# Fitting a minibinder to a cysteine hydrolase family protein

One histidine stood out in the target's loops: together with a nearby aspartate and glutamate, it surrounded a single lysine of the starting binder. The target was a cysteine hydrolase family protein from Faecalibacillus intestinalis, possibly just one domain of it, and the binder was a 90-residue minibinder.

Target sequence: MKKLLIVVDYQKDFVNGSLGFKEAEDLDEYLASLIDQYHQNKDDVIFTFDTHQNNYLETQEGKNLPIEHCIKNSDGWELYGKVNTAKKEYDICIEKTTFGSLELGNYLKGKAYSQNMLIL

Starting binder: QSFVDFLPELLELVKNNEFNKAMMARLRRIQINGDKANKKDKSELEKLKEQVEEALEEADDSDIGKIRILKKMLSIIEIALELMEAIENQ

In silico complex, binder last:
Amino acid sequence: MKKLLIVVDYQKDFVNGSLGFKEAEDLDEYLASLIDQYHQNKDDVIFTFDTHQNNYLETQEGKNLPIEHCIKNSDGWELYGKVNTAKKEYDICIEKTTFGSLELGNYLKGKAYSQNMLIL
Amino acid sequence: QSFVDFLPELLELVKNNEFNKAMMARLRRIQINGDKANKKDKSELEKLKEQVEEALEEADDSDIGKIRILKKMLSIIEIALELMEAIENQ
């Protein structure tokens, strides 16, 4: 039975950008190595992306947190550092908005994993 | 330290503005065993989700650091609940 790694929102804006912090940067090399191990073992890796549009500051979340971050296709939306390099084209990417978490649940339906891991 | 045990401690620190960036770095491996669905853990996460949502509503709009961390906690909890639901239905 395969293992699953879920890499949660390891995007530049959450690592060294507008909402970043130093301790998140320190995770980069370890997480990239773990992703490589999962690929070598033919285990699965899923990336989640916090994702907003250019009207973020006009949204309800943007009124509550008035710092633009993770705007789709911006530099800050991209995965950080070595984690970005470790990602493969076939890895599943789930984009999350203020309204959307159902994509992950739908993807996981009928899948069986021996171990599931979430990393910030 | 398991995810279900760690997050309530983190929430309390964040609510009291005692959280520091070192606590975020301690979020490393959250393992949810694929062959062990735990209804108690799921119930605890659902309660925690409500508590984080309440803390987020109560946070001062100017307290960007607190809101940032609460938003990350909510995202992690929601993903964990989706994963536990998928495991439970296997």

All structures, and all verdicts on whether binding rose, fell or held steady, came from computation rather than measurement. Each mutant carried two edits to the binder and was compared with the parent, the best design up to that point.

## The strand and its flanking helices

The first mutant changed the binder's strand with Arg29Leu and Gln31His. Arg29 had grazed the target's Tyr30 and Leu118, while Gln31 hydrogen-bonded to its Gln115. The pair was predicted to be detrimental to binding. Both new side chains rested on the target's Met117, which apparently did not repay the lost hydrogen bond.

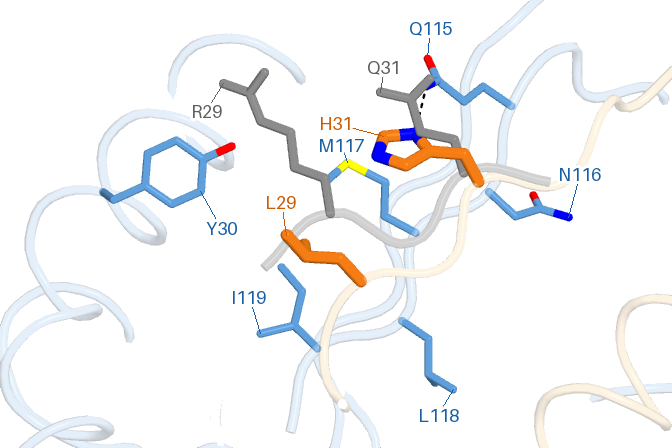
Arg29Leu and Gln31His near the target's Tyr30, Gln115 and Met117, with old side chains gray, new ones orange and target residues blue. Here and below, any dashes link polar atoms that lie close in one sampled model; some don't hold up in repeat predictions, and the text doesn't count them.

Leu27Arg in helix 2 and Ile87Val in helix 4 replaced residues that only brushed the target's Leu120 and Asn116, respectively. In predicted binding, this mutant underperformed the parent. Arg27 met the target's Leu27, and Val87 made no lasting contact. The binder's Lys21 and Met24 lost their partners, suggesting that helix 2 had shifted unfavorably.

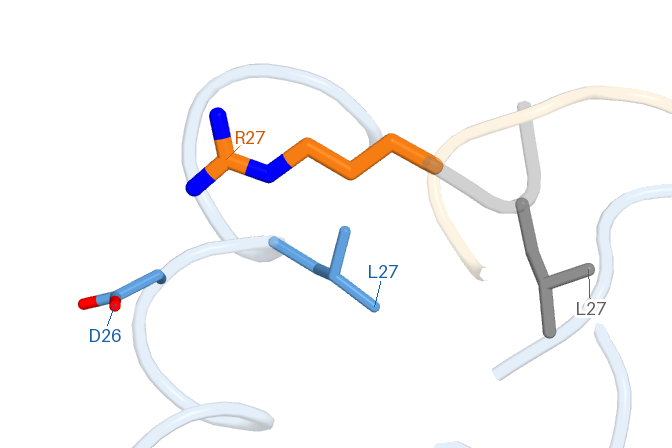
Leu27Arg near the target's Asp26 and Leu27, with the old binder overlaid on the new pose.

Asp61Asn altered a loop residue skimming the target's Asn64, and Arg68Ile a helix 4 residue lying against its Leu19. Computed binding was indistinguishable from the parent's. Asn61 stayed peripheral and Ile68 still touched Leu19, so a hydrocarbon side chain seemed adequate for that contact.

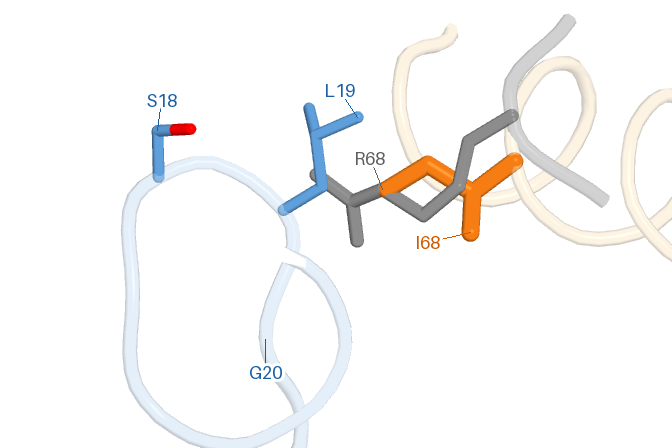
Arg68Ile beside the target's Ser18, Leu19 and Gly20.

Gly34Asn came with Leu56Phe. Gly34, just past the strand, had shared a backbone hydrogen bond with the target's Ser114, whereas Leu56 in helix 3 had no stable partner. Modelled association was favored over the parent's, and this mutant became the new parent. Asn34 hydrogen-bonded to the target's Asn116 and Tyr113 backbone, while Phe56 reached its Asn64 and Phe99. Either the added polar bonds or the new aromatic contact could have explained the gain.

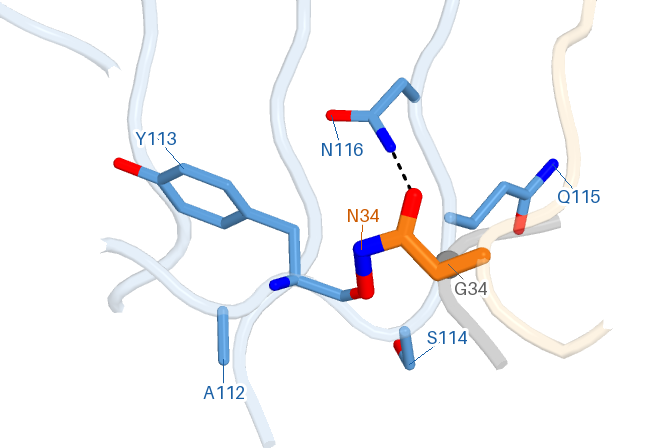
Gly34Asn beside the target's Tyr113, Ser114 and Asn116.

Ile32Val shortened a strand residue whose backbone paired with the target's Asn116, and Lys72Asp reversed a helix 4 charge beside its Leu120. The predicted affinity matched the parent's, and neither edit was kept. Val32 leaned on the target's Leu118 instead, and Asp72 stayed against Leu120. A positive charge therefore looked dispensable at position 72.

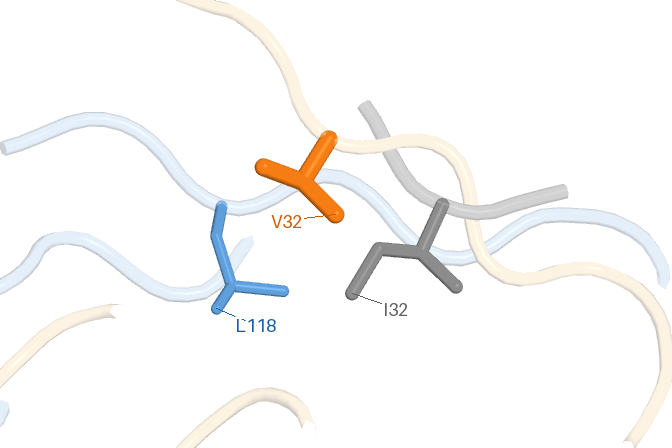
Ile32Val beside the target's Leu118, with the old binder overlaid on the new pose.

Ile32Ala trimmed the same Asn116-paired residue further, while Ile64Leu reshaped a helix 4 contact with the target's Leu65 and Ile67. In the model, the edits appeared detrimental. Leu64 traded Leu65 for Pro66, and Ala32 touched Leu118, but the binder's Arg28 and Ile30 lost their backbone bonds to the target. Alanine favors strands less than isoleucine or valine does, which may have loosened the pairing.

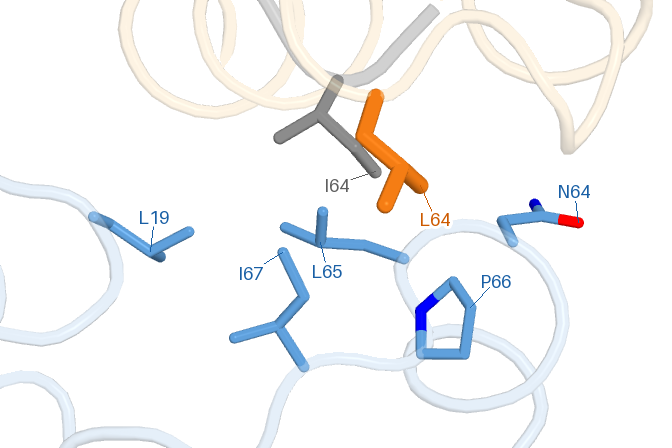
Ile64Leu near the target's Leu65, Pro66 and Ile67.

Ile30Arg was combined with Arg68Tyr. Ile30 had paired with the backbone of the target's Leu118, and in this parent Arg68 hydrogen-bonded to the backbone of its Leu19 and Gly20. The computed effect on binding was harmful. Tyr68 lay against the target's Phe14 and Leu19, while Arg30 lost the strand pairing. Since isoleucine had been tolerated at position 68 earlier, the strand edit was the likelier cause.

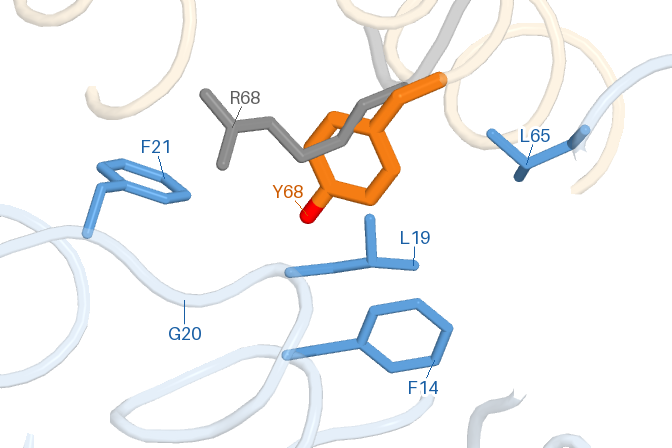
Arg68Tyr among the target's Phe14, Leu19, Gly20 and Phe21.

## Helix 4 and the surrounding contacts

Phe56Asn removed the ring touching the target's Asn64 and Phe99, and Ser75His enlarged a helix 4 residue loosely bordered by its Val8, Asp9, Lys96 and Phe99. Predicted binding fell short of the parent's. His75 hydrogen-bonded to Asp9 and Asn56 to Asn64, but position 56 no longer reached Phe99. The new bonds may not have covered the cost of lost packing or added bulk.

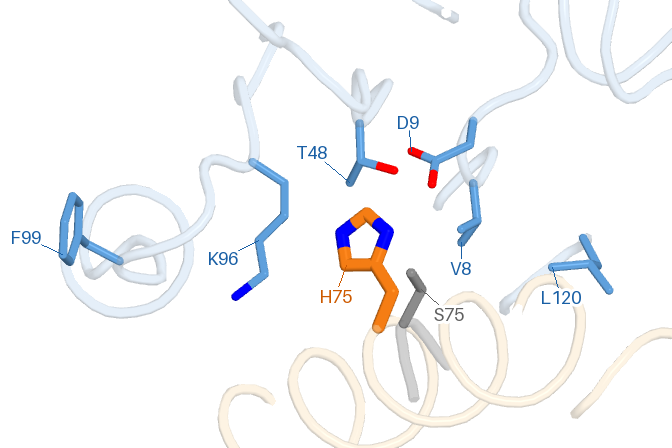
Ser75His near the target's Asp9, Lys96 and Phe99.

Asp61Glu lengthened a loop residue resting on the target's Pro66, and Ala80Leu enlarged a helix 4 residue just within reach of its Leu118. The calculation could not separate this mutant from the parent, which was retained. Glu61 kept Pro66 and Leu80 found no consistent partner, so the extra atoms apparently added little.

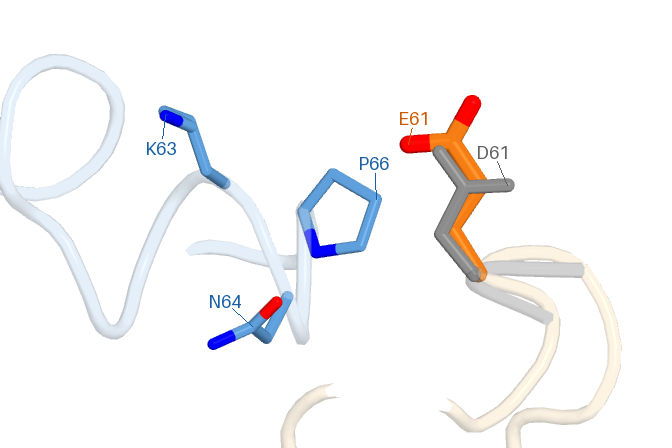
Asp61Glu beside the target's Lys63, Asn64 and Pro66.

Asn34Pro removed the side chain bonded to the target's Tyr113 and Asn116, while Glu82Asp shortened a helix 4 residue glancing off its Ser101 and Gly105. Association was predicted to be more favorable than the parent's, and both edits were carried forward. Pro34 sat against Ser114, Asp82 settled on Gly105, and the binder's Arg29 gained the target's Met117. Asn34's hydrogen bonds were evidently dispensable; a stiffer loop or a closer fit at Gly105 may have helped.

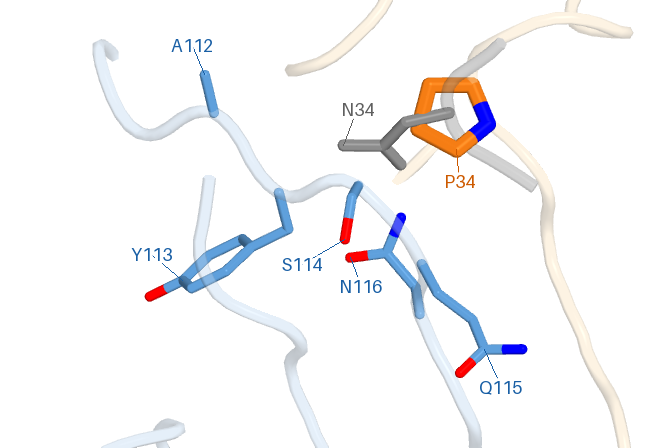
Asn34Pro beside the target's Tyr113, Ser114 and Asn116.

Met23Arg changed a helix 2 residue with no regular target contact, and Lys72Leu replaced a side chain now lying on the target's Phe21. The mutant showed a large loss in predicted affinity. Arg23 found no partner, Leu72 touched Leu120, and the binder's Arg28, Arg29 and Ile64 each lost a contact. The pose seemed widely disturbed, though neither edit could be singled out.

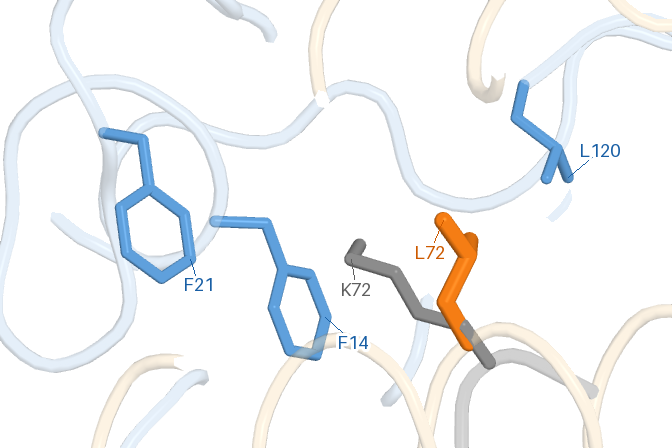
Lys72Leu near the target's Phe14, Phe21 and Leu120.

Leu27Ala trimmed the helix 2 residue grazing the target's Leu120. Its companion, Gln90Asn, shortened the binder's last residue, which hydrogen-bonded to the target's Lys111 backbone and touched Ala112. The pair appeared strongly detrimental to modelled binding. Ala27 only skimmed the target's Leu27, and Asn90 its Gly110. Losing the terminal anchor plausibly contributed, as did perhaps a weakened helix 2.

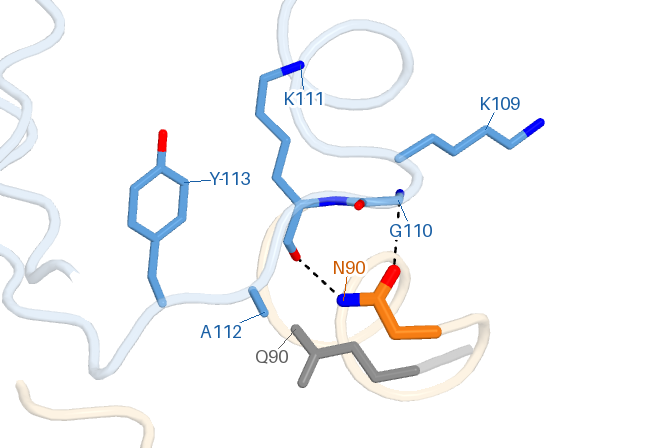
Gln90Asn near the target's Gly110, Lys111 and Ala112.

Ser75Asn revisited the small residue near the target's Asp9, while Ile76Lys replaced its neighbor, which nestled against the target's Leu118 and Leu120. For binding, the prediction was unfavorable. Asn75 hydrogen-bonded to Asp9 and Lys96, but Lys76 kept only a faint contact with Leu120, and the binder's Ile30 lost its strand pairing. A charge was probably a poor match for those leucines.

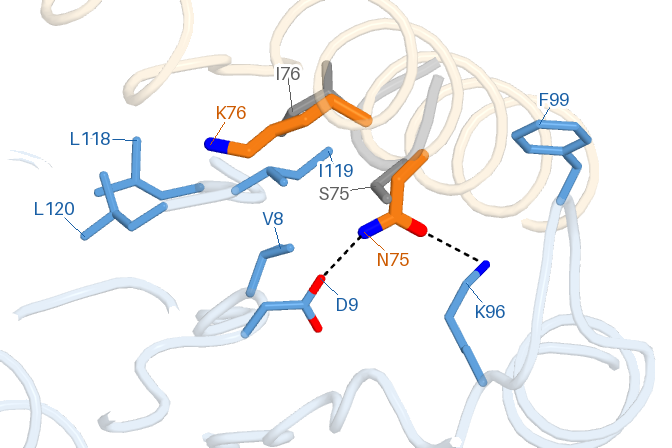
Ser75Asn and Ile76Lys near the target's Asp9, Lys96, Leu118 and Leu120.

## Helix 2, the tail and the polar pocket

Met23Arg returned alongside Met24Lys. Met23 had been unengaged, whereas Met24 lay against the target's Phe21. This mutant trailed the parent in computed binding. Arg23 reached Phe21 and formed a salt bridge with the target's Glu23, but Lys24 left Phe21 and the binder's Arg28 lost its backbone bond to Leu120. The salt bridge seemingly could not offset the rearrangement.

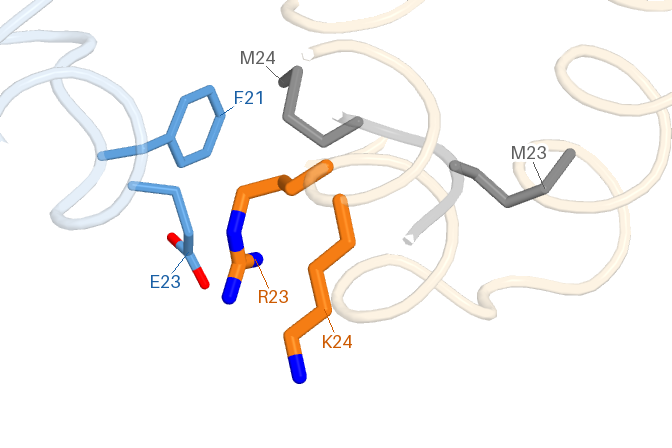
Met23Arg and Met24Lys near the target's Phe21 and Glu23, with the old binder overlaid on the new pose.

Ser75Asn and Gln90Asn were then combined, replacing the serine near the target's Asp9 and the glutamine holding its Lys111 and Ala112. Predicted binding was inferior to the parent's. Asn75 again bonded to Asp9, and Asn90 kept the Lys111 bond but exchanged Ala112 for Gly110. Every enlargement of Ser75 had gained a hydrogen bond in a losing mutant, hinting at limited room, although none was tested alone.

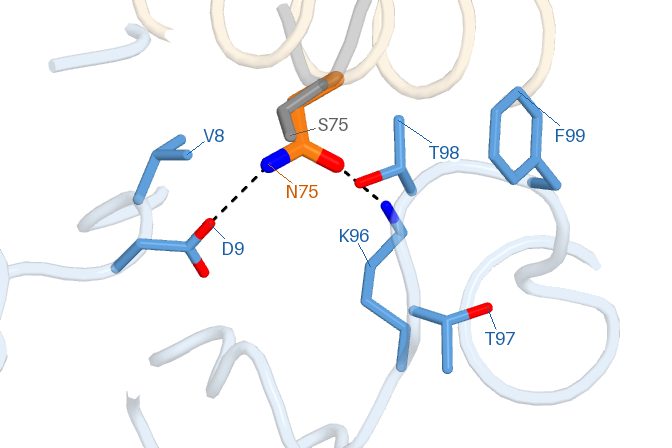
Ser75Asn near the target's Val8, Asp9, Lys96 and Phe99.

Gln31Ile removed the strand's side-chain hydrogen bond to the target's Gln115. Lys71Glu reversed the helix 4 charge that formed salt bridges with the target's Asp50 and Glu61 and bonded to its His69. Modelled association was heavily disfavored relative to the parent's. The binder could not be placed reliably, leaving no new contacts to interpret. Repulsion between Glu71 and the two acids was the likeliest reason, though Gln31Ile may have contributed.

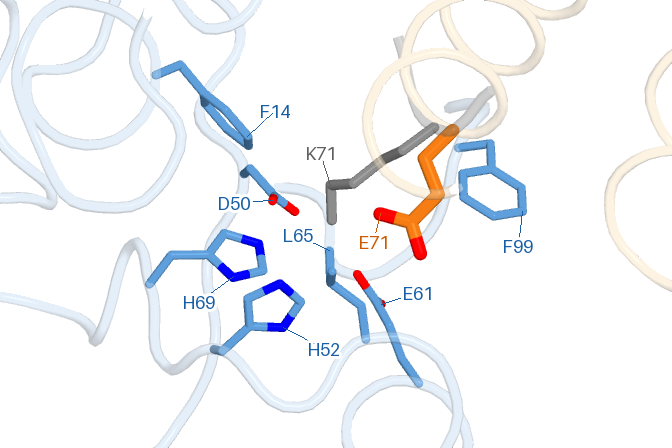
Lys71Glu near the target's Asp50, Glu61 and His69.

Phe56His swapped the ring resting on the target's Asn64 and Phe99, and Gln90Gly stripped the side chain holding its Lys111 and Ala112. Predicted affinity dropped far below the parent's. His56 and Gly90 made only slight contacts, and the binder's Lys71 lost its bond to His69. Weakening two separate anchors probably unsettled the interface.

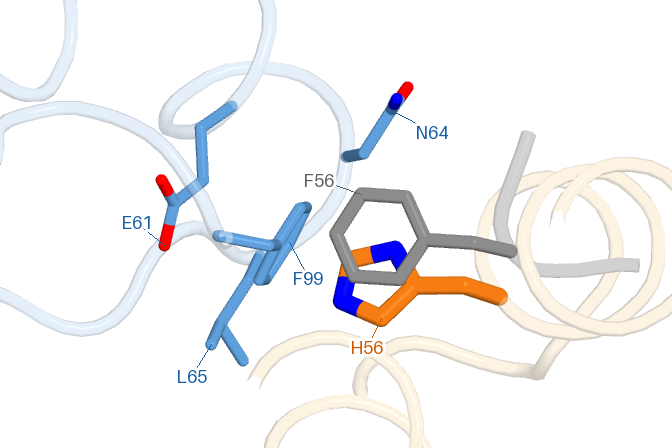
Phe56His near the target's Asn64, Leu65 and Phe99.

## The whole interface

The best design was the mutant that introduced Asn34Pro and Glu82Asp. It differed from the start by Gly34Pro, Leu56Phe and Glu82Asp, and was predicted to bind far better, with a confidently modelled interface.

Final binder: QSFVDFLPELLELVKNNEFNKAMMARLRRIQINPDKANKKDKSELEKLKEQVEEAFEEADDSDIGKIRILKKMLSIIEIALDLMEAIENQ

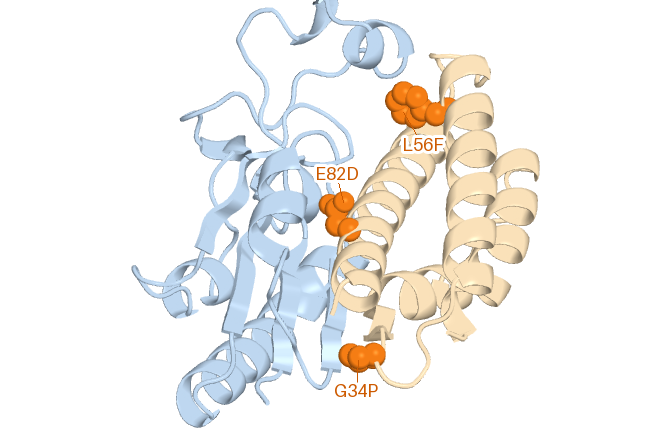
The final complex, with the target pale blue, the binder pale orange and side chains differing from the start as orange spheres.

The predictions favored a binder whose backbone at positions 28, 30 and 32 paired with the target's Leu120, Leu118 and Asn116, with branched hydrophobic residues at 30 and 32, glutamine at 31 and proline at 34. Along helix 4, they favored lysine at 71 for the target's Asp50, Glu61 and His69, a small residue at 75, isoleucine at 76 and aspartate at 82. The binder's Ile79 and Leu83, never edited, covered the target's hydrophobic Ile6 and Leu118. Farther out, the preferred design had methionine at 24 for the target's Phe21, phenylalanine at 56 for its Phe99 and glutamine at 90 for its Lys111 backbone.

Because edits came in pairs, each preference remained an inference. The predictions argued against an acid at 71, charges at 24, 30 or 76, arginine at 23, bulk at 75, polar replacements at 56 and a shorter side chain at 90. New hydrogen bonds or salt bridges were generally a poor trade when existing packing or strand pairing was lost.